# Redesigning a minibinder against a Sphingomonas RelE/ParE family toxin

The target is a type II toxin-antitoxin system RelE/ParE family toxin from Sphingomonas.

Target sequence: MHTVIETNAYLRAAKLAGVDDDERSAIVDLIAENPEAGDIMPGCGGARKLRVAREGGGKSGGYRVVTYFAGEAFPVFLLTVFPKNVKTNLTKDEQNTFAGACKRLTDGLGGR

Starting binder: SSEEFKRLLEEMADEMERLSRRYRELARRSRLPEEERMRRFLEDAMRIYAEFAPKMRRFPPQKAEVRGEGFAIRVAAPFQ

Predicted starting complex, target first:
Amino acid sequence: MHTVIETNAYLRAAKLAGVDDDERSAIVDLIAENPEAGDIMPGCGGARKLRVAREGGGKSGGYRVVTYFAGEAFPVFLLTVFPKNVKTNLTKDEQNTFAGACKRLTDGLGGR
Amino acid sequence: SSEEFKRLLEEMADEMERLSRRYRELARRSRLPEEERMRRFLEDAMRIYAEFAPKMRRFPPQKAEVRGEGFAIRVAAPFQ
């Protein structure tokens, strides 16, 4: 189990996606128990994308949660979330933001 | 001990909130790109976490949540 930090960008995205408080708690618990959950997104500096099932879903899909986990000495950061049925991937601008931020962090940790 | 753990978590969150506010003010003044603002917050949050983690490691696993401006912290396990 690990410390999970929900960033401002994540909290705003969760509100827009309609993630309720119970779902927020479930997502945090899942990631805290397995900080390396999901798959590394190519070209995004080590950020991961995790598919999370939506509770009460008579509607299709779930959520895609984007995380950054630098290693066991660090917390897991939740960067953004979106509903699968509205959007299949991050926008180009979103990818560039996460790729730039995460790549610089990963490169800095490696050089240190 | 649970109160002690939550107090340490709140102190860590207060440090992160101060940094978040500082970077927001800097971004407003100098038009810092969102990428750079995010990178700086993540980098400094990791440093703050490393400072507090040894103190918090002495407590058993517990769930606690603290919210600050622009983040929420939830802990579900002991620190390593």
């Amino acid at each position: 189990m690990h410390t999970v930090i929900e960033t401002n960008a994540y909290l705003r995205a969760a509100k827009l996606a309609g993630v309720d408080d119970d779902e927020r708690s479930a997502i945090v618990d899942l990631i805290a128990e397995n900080p390396e959950a999901g798959d590394i997104m190519p070209g995004c500096g080590g950020a991961r994308k995790l598919r999370v099932a939506r509770e009460g879903g008579g509607k299709s899909g779930g959520y895609r949660v984007v995380t950054y986990f630098a290693g066991e000495a660090f917390p897991v950061f939740l960067l953004t979330v979106f509903p699968k049925n509205v959007k299949t991937n991050l926008t180009k601008d979103e990818q560039n933001t996460f790729a730039g931020a995460c790549k610089r962090l990963t490169d800095g940790l490696g050089g240190r | 001990s649970s109160e002690e753990f939550k107090r340490l978590l709140e102190e860590m969150a207060d440090e992160m909130e101060r940094l978040s506010r500082r970077y927001r003010e800097l971004a407003r003044r100098s038009r810092l790109p969102e990428e750079e603002r995010m990178r700086r917050f993540l980098e400094d949050a990791m440093r703050i976490y490393a400072e507090f983690a040894p103190k918090m490691r002495r407590f058993p696993p517990q769930k606690a949540e603290v919210r600050g401006e622009g983040f929420a912290i939830r802990v579900a396990a002991p620190f390593q």

All structures and binding changes described here are computed predictions, not laboratory measurements.

1. Ala53Leu/Ala72Thr/Phe79Ala raises predicted affinity over the starting binder. Leu53, on the binder's second helix, reaches target Ala73, which alanine did not. Thr72, on its second strand, keeps the backbone hydrogen bond and packing with target Glu6, while Ala79 gives up a contact with target Thr3. Binder Phe41 and Met56 also meet target Ile5 and Met1, respectively. The added nonpolar contact may explain the gain, and this mutant becomes the current lead.

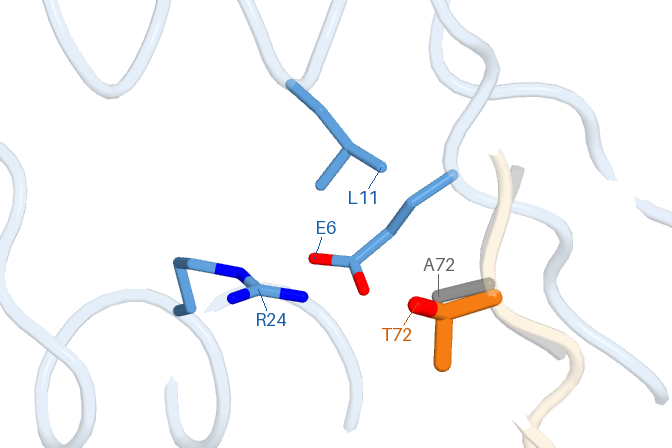
Ala72Thr near target Glu6, Leu11 and Arg24, with the old side chain gray, the new one orange and target residues blue. Dashes in these pictures mark polar contacts in a single prediction; only those that persist from model to model count as bonds in the text.

2. Next to the current lead, Glu36Ala/Phe41Leu/Thr72Ile is predicted to bind far worse. No reliable complex emerges. Glu36 had no steady contact, but Phe41 lay against target Ile5 and Thr72 against target Glu6. Leucine may fall short of Ile5, or isoleucine may suit a charged neighbor poorly.

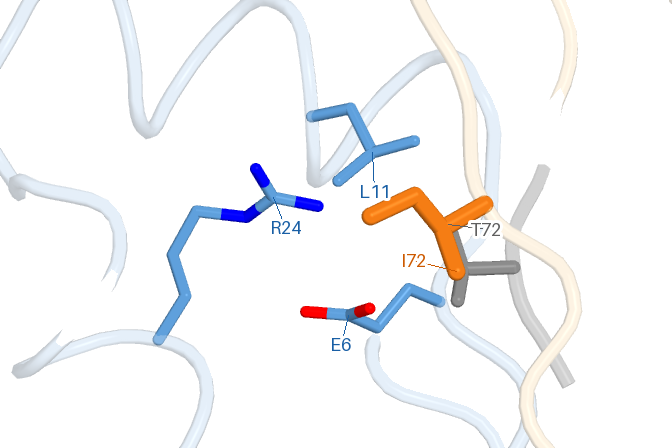
Thr72Ile near target Glu6, Leu11 and Arg24.

3. Predicted affinity after Leu42Val/Met46Arg/Tyr49Leu/Arg74Leu stands far below that of the current lead. The binder's placement becomes uncertain. Leu42 and Met46 covered a hydrophobic patch around target Phe77 and Leu105, where a shorter side chain and a charge probably fit badly. The leucine side chains also cannot replace the hydrogen bonds from Tyr49 to target Thr3 and from Arg74 to target Ser25.

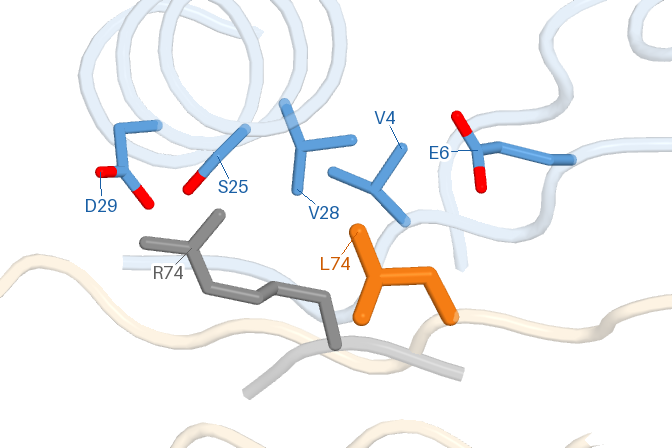
Arg74Leu near target Val4, Glu6, Ser25, Val28 and Asp29.

4. Phe71Tyr/Thr72Ala/Val75Leu comes out far worse than the current lead in predicted binding. The model cannot settle on a complex. Phe71 only grazed target Ile5, Glu6, Thr7 and Leu11, while Val75 rested on target Met1 and Thr3. Since the starting binder docks with Ala72, suspicion falls more on the added hydroxyl at 71 or the longer side chain at 75.

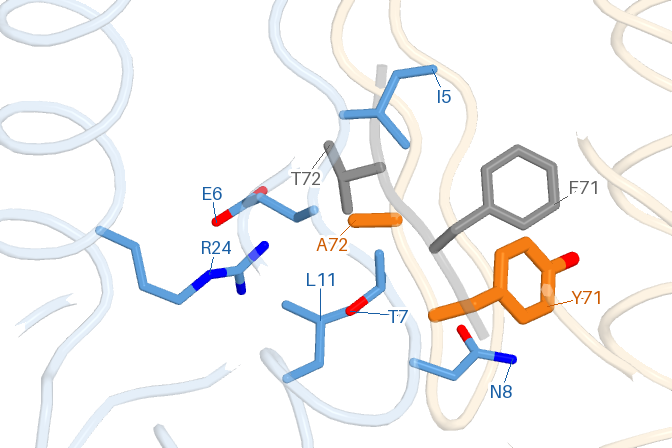
Thr72Ala and Phe71Tyr near target Ile5, Glu6, Thr7, Asn8, Leu11 and Arg24.

5. Phe41His/Ile73Glu/Ala79Gly sends predicted affinity sharply down. No dependable binding mode remains. Phe41 and Ile73 both touched target Ile5, so polar replacements plausibly spoil the nonpolar cover that joins the binder's helix and strand around it. Ala79 had no steady contact to lose.

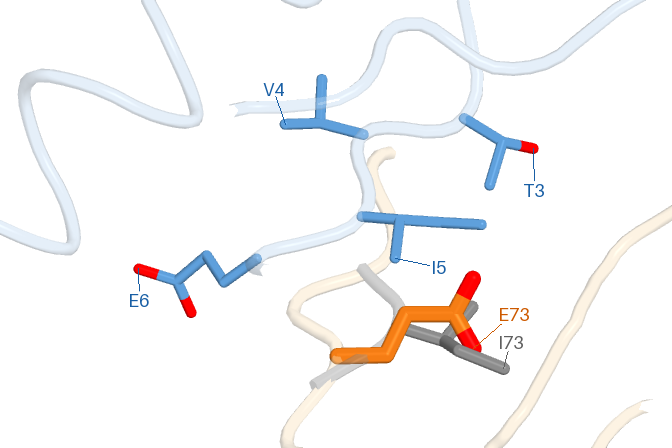
Ile73Glu near target Thr3, Val4, Ile5 and Glu6.

6. Glu35Ala/Met46Phe/Ala79Thr marks a large predicted decline from the current lead. The binder docks differently. Met46 lay against target Phe74, Phe77, Leu105 and Leu109, whereas Phe46 keeps Leu105 and otherwise meets target Thr7, Leu79 and Ala101. Ala35 loses contact with target Thr97, and Thr79 just brushes target Met1. A rigid ring may not fit where flexible methionine did.

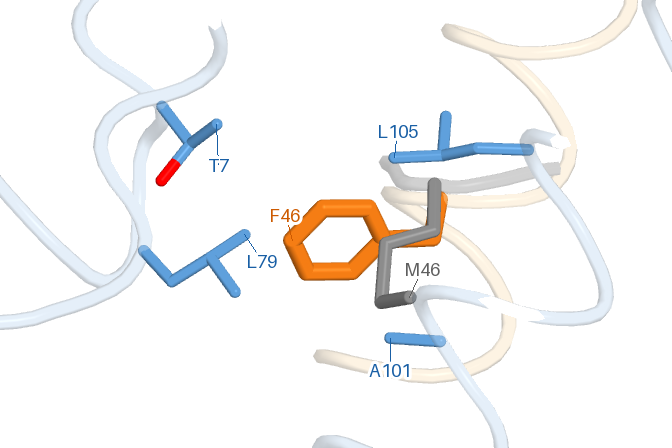
Met46Phe near target Thr7, Leu79, Ala101 and Leu105, with the old binder laid onto the new pose.

7. Here is what Glu35Arg/Gly70Leu/Thr72Ala does in the model: it greatly lowers affinity. Arg35 still touches target Thr97, positions 70 and 72 keep their backbone hydrogen bonds to target Asn8 and Glu6, and Leu70 adds packing on Asn8. Elsewhere, however, binder Met16 and Phe41 leave target Ile5, and binder Tyr49 leaves target Ala73. Replacing the loop glycine may strain the turn and shift the fit.

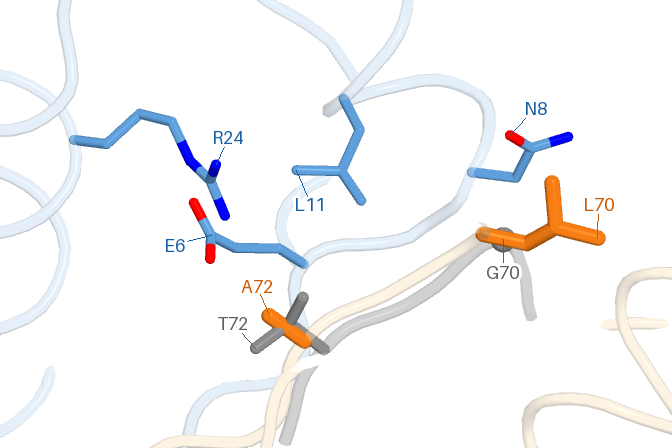
Thr72Ala and Gly70Leu near target Glu6, Asn8, Leu11 and Arg24.

8. Compared with the current lead, Arg39Phe/Thr72Ile/Arg74Trp is expected to bind much more weakly. It has no trustworthy docked structure. Arg39 lay against target Ala101 and Arg104, and any relief from separating those like charges does not rescue this combination. Tryptophan may be too bulky to follow Arg74 past target Val28 to Ser25.

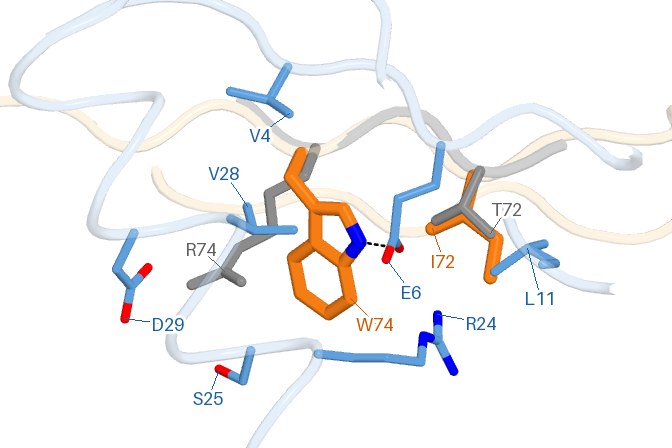
Arg74Trp and Thr72Ile near target Val4, Glu6, Leu11, Arg24, Ser25, Val28 and Asp29.

9. Modelled affinity after Glu36Ile/Phe71Trp/Val75Ile/Ala76Lys falls well below the current lead's. The complex is again unresolved. Glu36 had no steady contact, but the other edits all enlarge the binder's pairing strand, where Val75 touched target Met1 and Thr3 and Ala76 made a backbone hydrogen bond to target His2. Crowding could keep the strands apart.

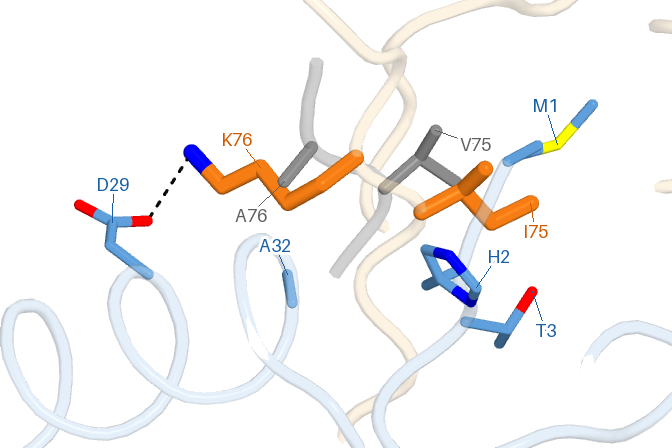
Ala76Lys and Val75Ile near target Met1, His2, Thr3, Asp29 and Ala32.

10. Arg39Ile/Pro78Asp/Ala79Pro is predicted to be far worse than the current lead. No convincing pose is found. Arg39 had reached along target Ala101 and Arg104, and Pro78 had touched target Met1. Short, branched isoleucine is a weaker helix former than arginine, and moving the proline may redirect the binder's tail, but the effects cannot be separated.

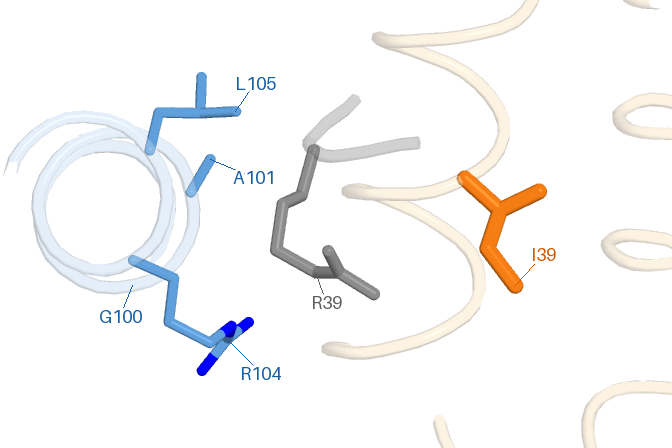
Arg39Ile near target Gly100, Ala101, Arg104 and Leu105, with the mutant laid onto the earlier design's pose.

11. With Glu35Leu/Glu43Asp/Met56Leu, computed affinity drops steeply. Leu35 keeps target Thr97 and adds Phe98, but the shorter Asp43 only skims target Leu105, and Leu56 lets go of target Met1. As in mutant 7, binder Met16 and Phe41 both lose target Ile5. These losses seem to outweigh the new packing.

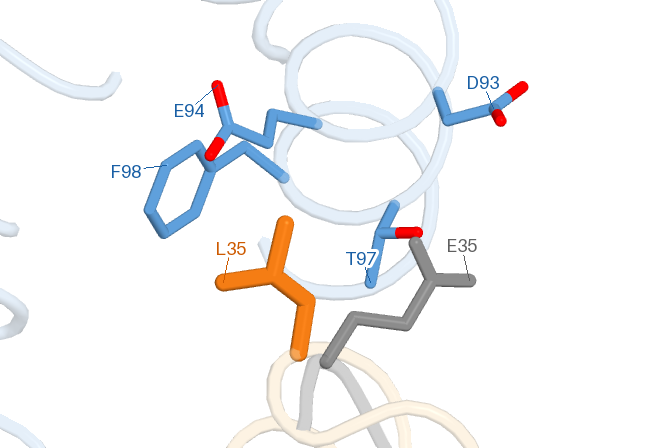
Glu35Leu near target Asp93, Glu94, Thr97 and Phe98, with the old binder laid onto the new pose.

12. For Glu36Asn/Met38Asp/Arg74His/Pro78Val, the prediction is a large step back from the current lead. The binder has no well-defined position. Met38 sat against target Phe98 and Ala101, a nonpolar site where aspartate is probably costly to bury. Histidine may also be too short to replace Arg74 at target Ser25, and the edit at 78 alters a contact with target Met1.

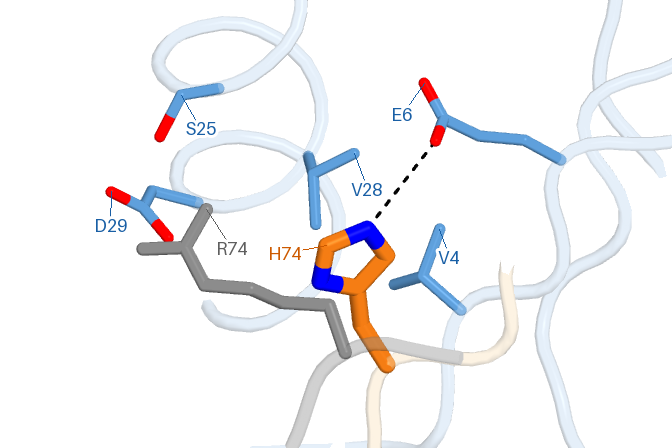
Arg74His near target Val4, Glu6, Ser25, Val28 and Asp29.

13. Leu42Arg/Glu43Arg/Thr72Ile greatly lowers predicted affinity. The model offers no credible complex. Leu42 covered target Phe77, Leu79 and Leu105, and Glu43 also touched Leu105. Positive charges on this greasy surface, near target Arg104, are a likely problem. Thr72Ile is present too, and is never tested alone.

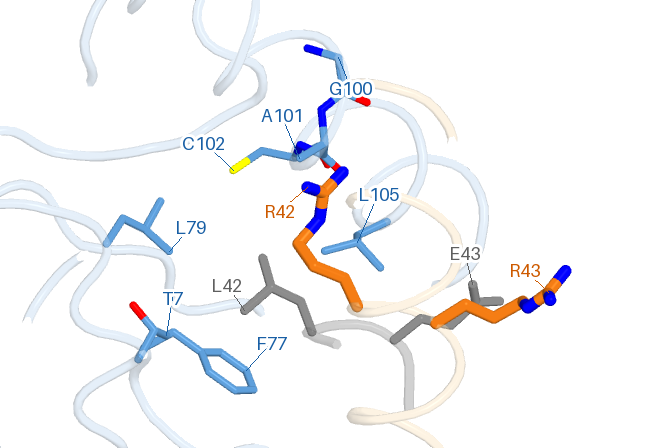
Leu42Arg and Glu43Arg near target Thr7, Phe77, Leu79, Gly100, Ala101, Cys102 and Leu105, with the mutant laid onto the earlier design's pose.

14. Beside the current lead, Leu42Ile/Glu43Ile/Thr72Pro/Arg74Gln binds far worse in the model. Its docking is indeterminate. Proline lacks the backbone NH used in strand pairing, so it probably disrupts the link from position 72 to target Glu6. Glutamine shortens the reach toward target Ser25, and adjacent isoleucines may weaken the helix facing target Leu105.

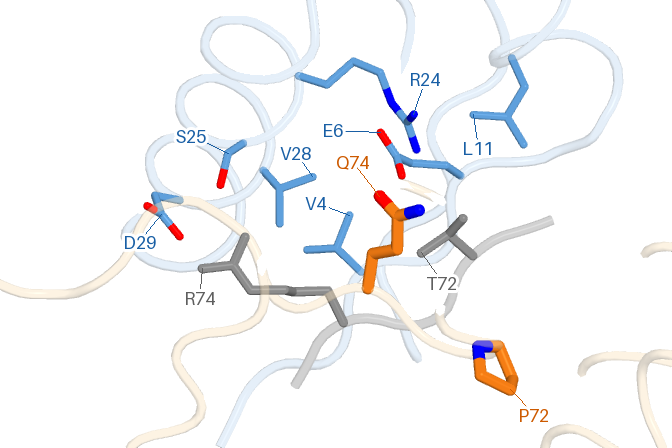
Arg74Gln and Thr72Pro near target Val4, Glu6, Leu11, Arg24, Ser25, Val28 and Asp29, with the mutant laid onto the earlier design's pose.

15. Expected affinity after Leu42Tyr/Arg74Phe/Val75Asn sits far beneath that of the current lead. No pose can be trusted. Tyrosine may overfill the site by target Phe77 and Leu79, phenylalanine cannot hydrogen bond to target Ser25, and asparagine removes a strand-favoring, nonpolar side chain from target Met1 and Thr3.

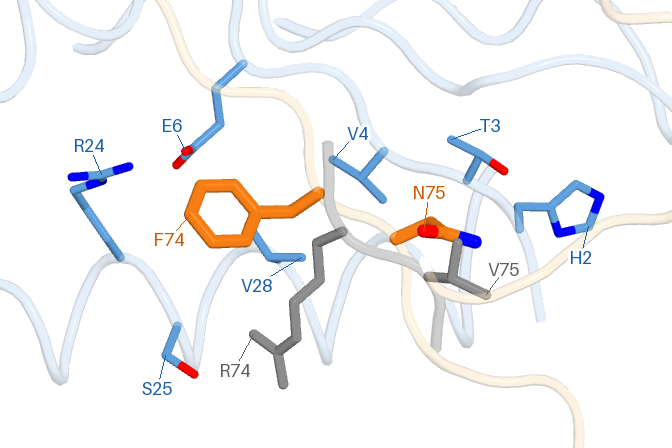
Arg74Phe and Val75Asn near target His2, Thr3, Val4, Glu6, Arg24, Ser25 and Val28.

16. Met38Leu/Leu42Met/Glu43Leu comes out ahead of the current lead in predicted binding. Leu38 keeps target Phe98 and Ala101 and adds Thr7 and Leu79. Met42 retains leucine's partners and adds target Ala101, while Leu43 moves from target Leu105 to Gly108 and Leu109. Binder Arg47 gains a hydrogen bond to the target Gly108 backbone, and binder Lys63 forms a salt bridge with target Asp29. Broader hydrophobic coverage probably helps, and all three edits are carried forward.

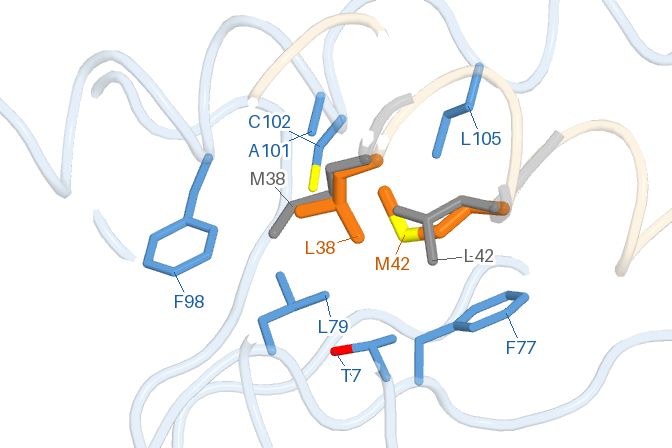
Leu42Met and Met38Leu near target Thr7, Phe77, Leu79, Phe98, Ala101, Cys102 and Leu105.

17. Leu19Tyr/Glu35Ala/Arg37Gln moves predicted affinity up. Positions 19 and 37 have no steady target contact before or after, and Ala35 touches target Thr97 and Gly100 as glutamate did, so the contacts do not explain the gain. Glu35Ala also appeared in mutant 6, which shows how little a group of edits says about any one member. This mutant becomes the current lead.

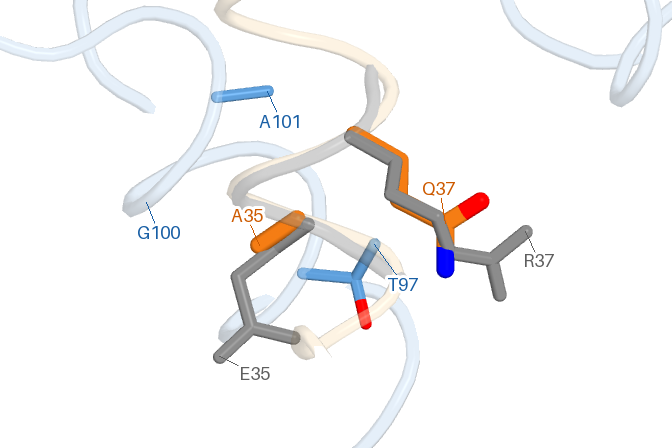
Glu35Ala and Arg37Gln near target Thr97, Gly100 and Ala101.

18. Met16Tyr/Arg24Ser/Glu34Tyr/Ala76Thr brings a large predicted decline from the current lead. Tyr16 still touches target Ile5, and binder position 24 stays out of contact. Tyr34 trades a salt bridge with target Arg12 for packing on Thr97. Thr76 touches target Met1 but loses the backbone hydrogen bond to His2, and binder Leu38 leaves target Thr7. The lost polar links may matter most, and the mutant is set aside.

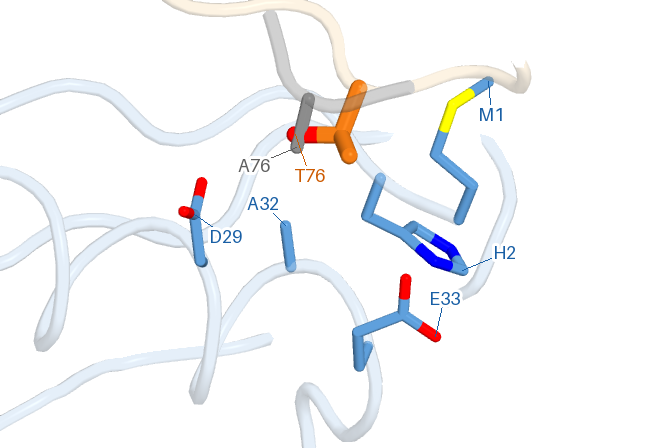
Ala76Thr near target Met1, His2, Asp29, Ala32 and Glu33.

19. Arg18Pro/Ala50Leu/Lys55Arg/Pro78Ser raises modelled affinity over the current lead. Ala50 only grazed target Ala73, whereas Leu50 sits against both Ala73 and Phe74, plausibly extending the hydrophobic surface. Positions 18 and 55 make no steady contact, and Ser78 lightly brushes target Met1, His2 and Glu33. Elsewhere, binder Arg24 meets target Asn8, binder Met42 reaches target Tyr68, and binder Arg39 hydrogen bonds to the target Gly100 backbone. These edits are kept.

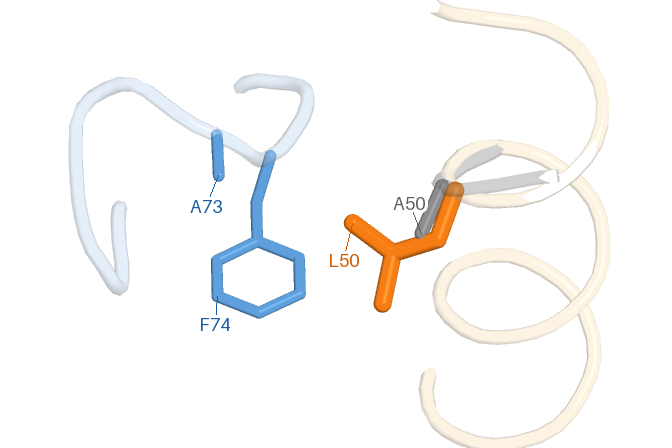
Ala50Leu near target Ala73 and Phe74.

Mutant 19 is the best design overall, combining the edits of mutants 1, 16, 17 and 19. It is predicted to bind far better than the starting binder, with a confidently modelled interface.

Final binder: SSEEFKRLLEEMADEMEPYSRRYRELARRSRLPEAEQLRRFMLDAMRIYLEFLPRMRRFPPQKAEVRGEGFTIRVAASAQ

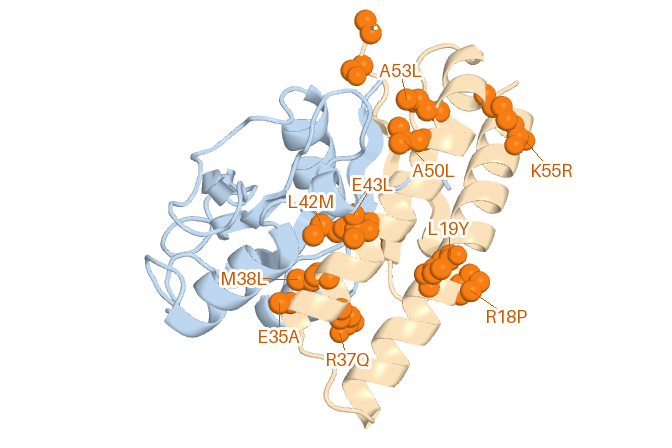
The final complex, with the target pale blue, the binder pale orange and side chains that differ from the start shown as orange spheres.

The predictions favor a binder that lays a hydrophobic helix face across target Phe77, Leu79, Phe98, Ala101, Leu105 and Leu109. Leucine at binder positions 38 and 43 and flexible methionine at 42 and 46 suit this surface. Leu50 and Leu53 extend the cover to target Ala73 and Phe74, while Tyr49 both packs there and hydrogen bonds to target Thr3. At the rim, binder Arg39 and Arg47 supply hydrogen bonds to the target backbone.

They also favor an intact strand pairing, with binder Gly70, Thr72, Arg74 and Ala76 bonded through the backbone to target Asn8, Glu6, Val4 and His2, respectively. Position 74 seems to need a long, positive side chain, which in the final model reaches target Ser25 and forms a salt bridge with Glu6. Binder Val75 provides compact packing on target Met1 and Thr3, Met16 covers target Ile5, and Lys63 pairs with target Asp29.

The predictions argue against charges at binder positions 38, 42, 46 and 73, aromatic rings at 42 and 46, proline or extra bulk in the pairing strand, and replacing Arg74. Because every edit is tested alongside others, these preferences are inferences from combinations.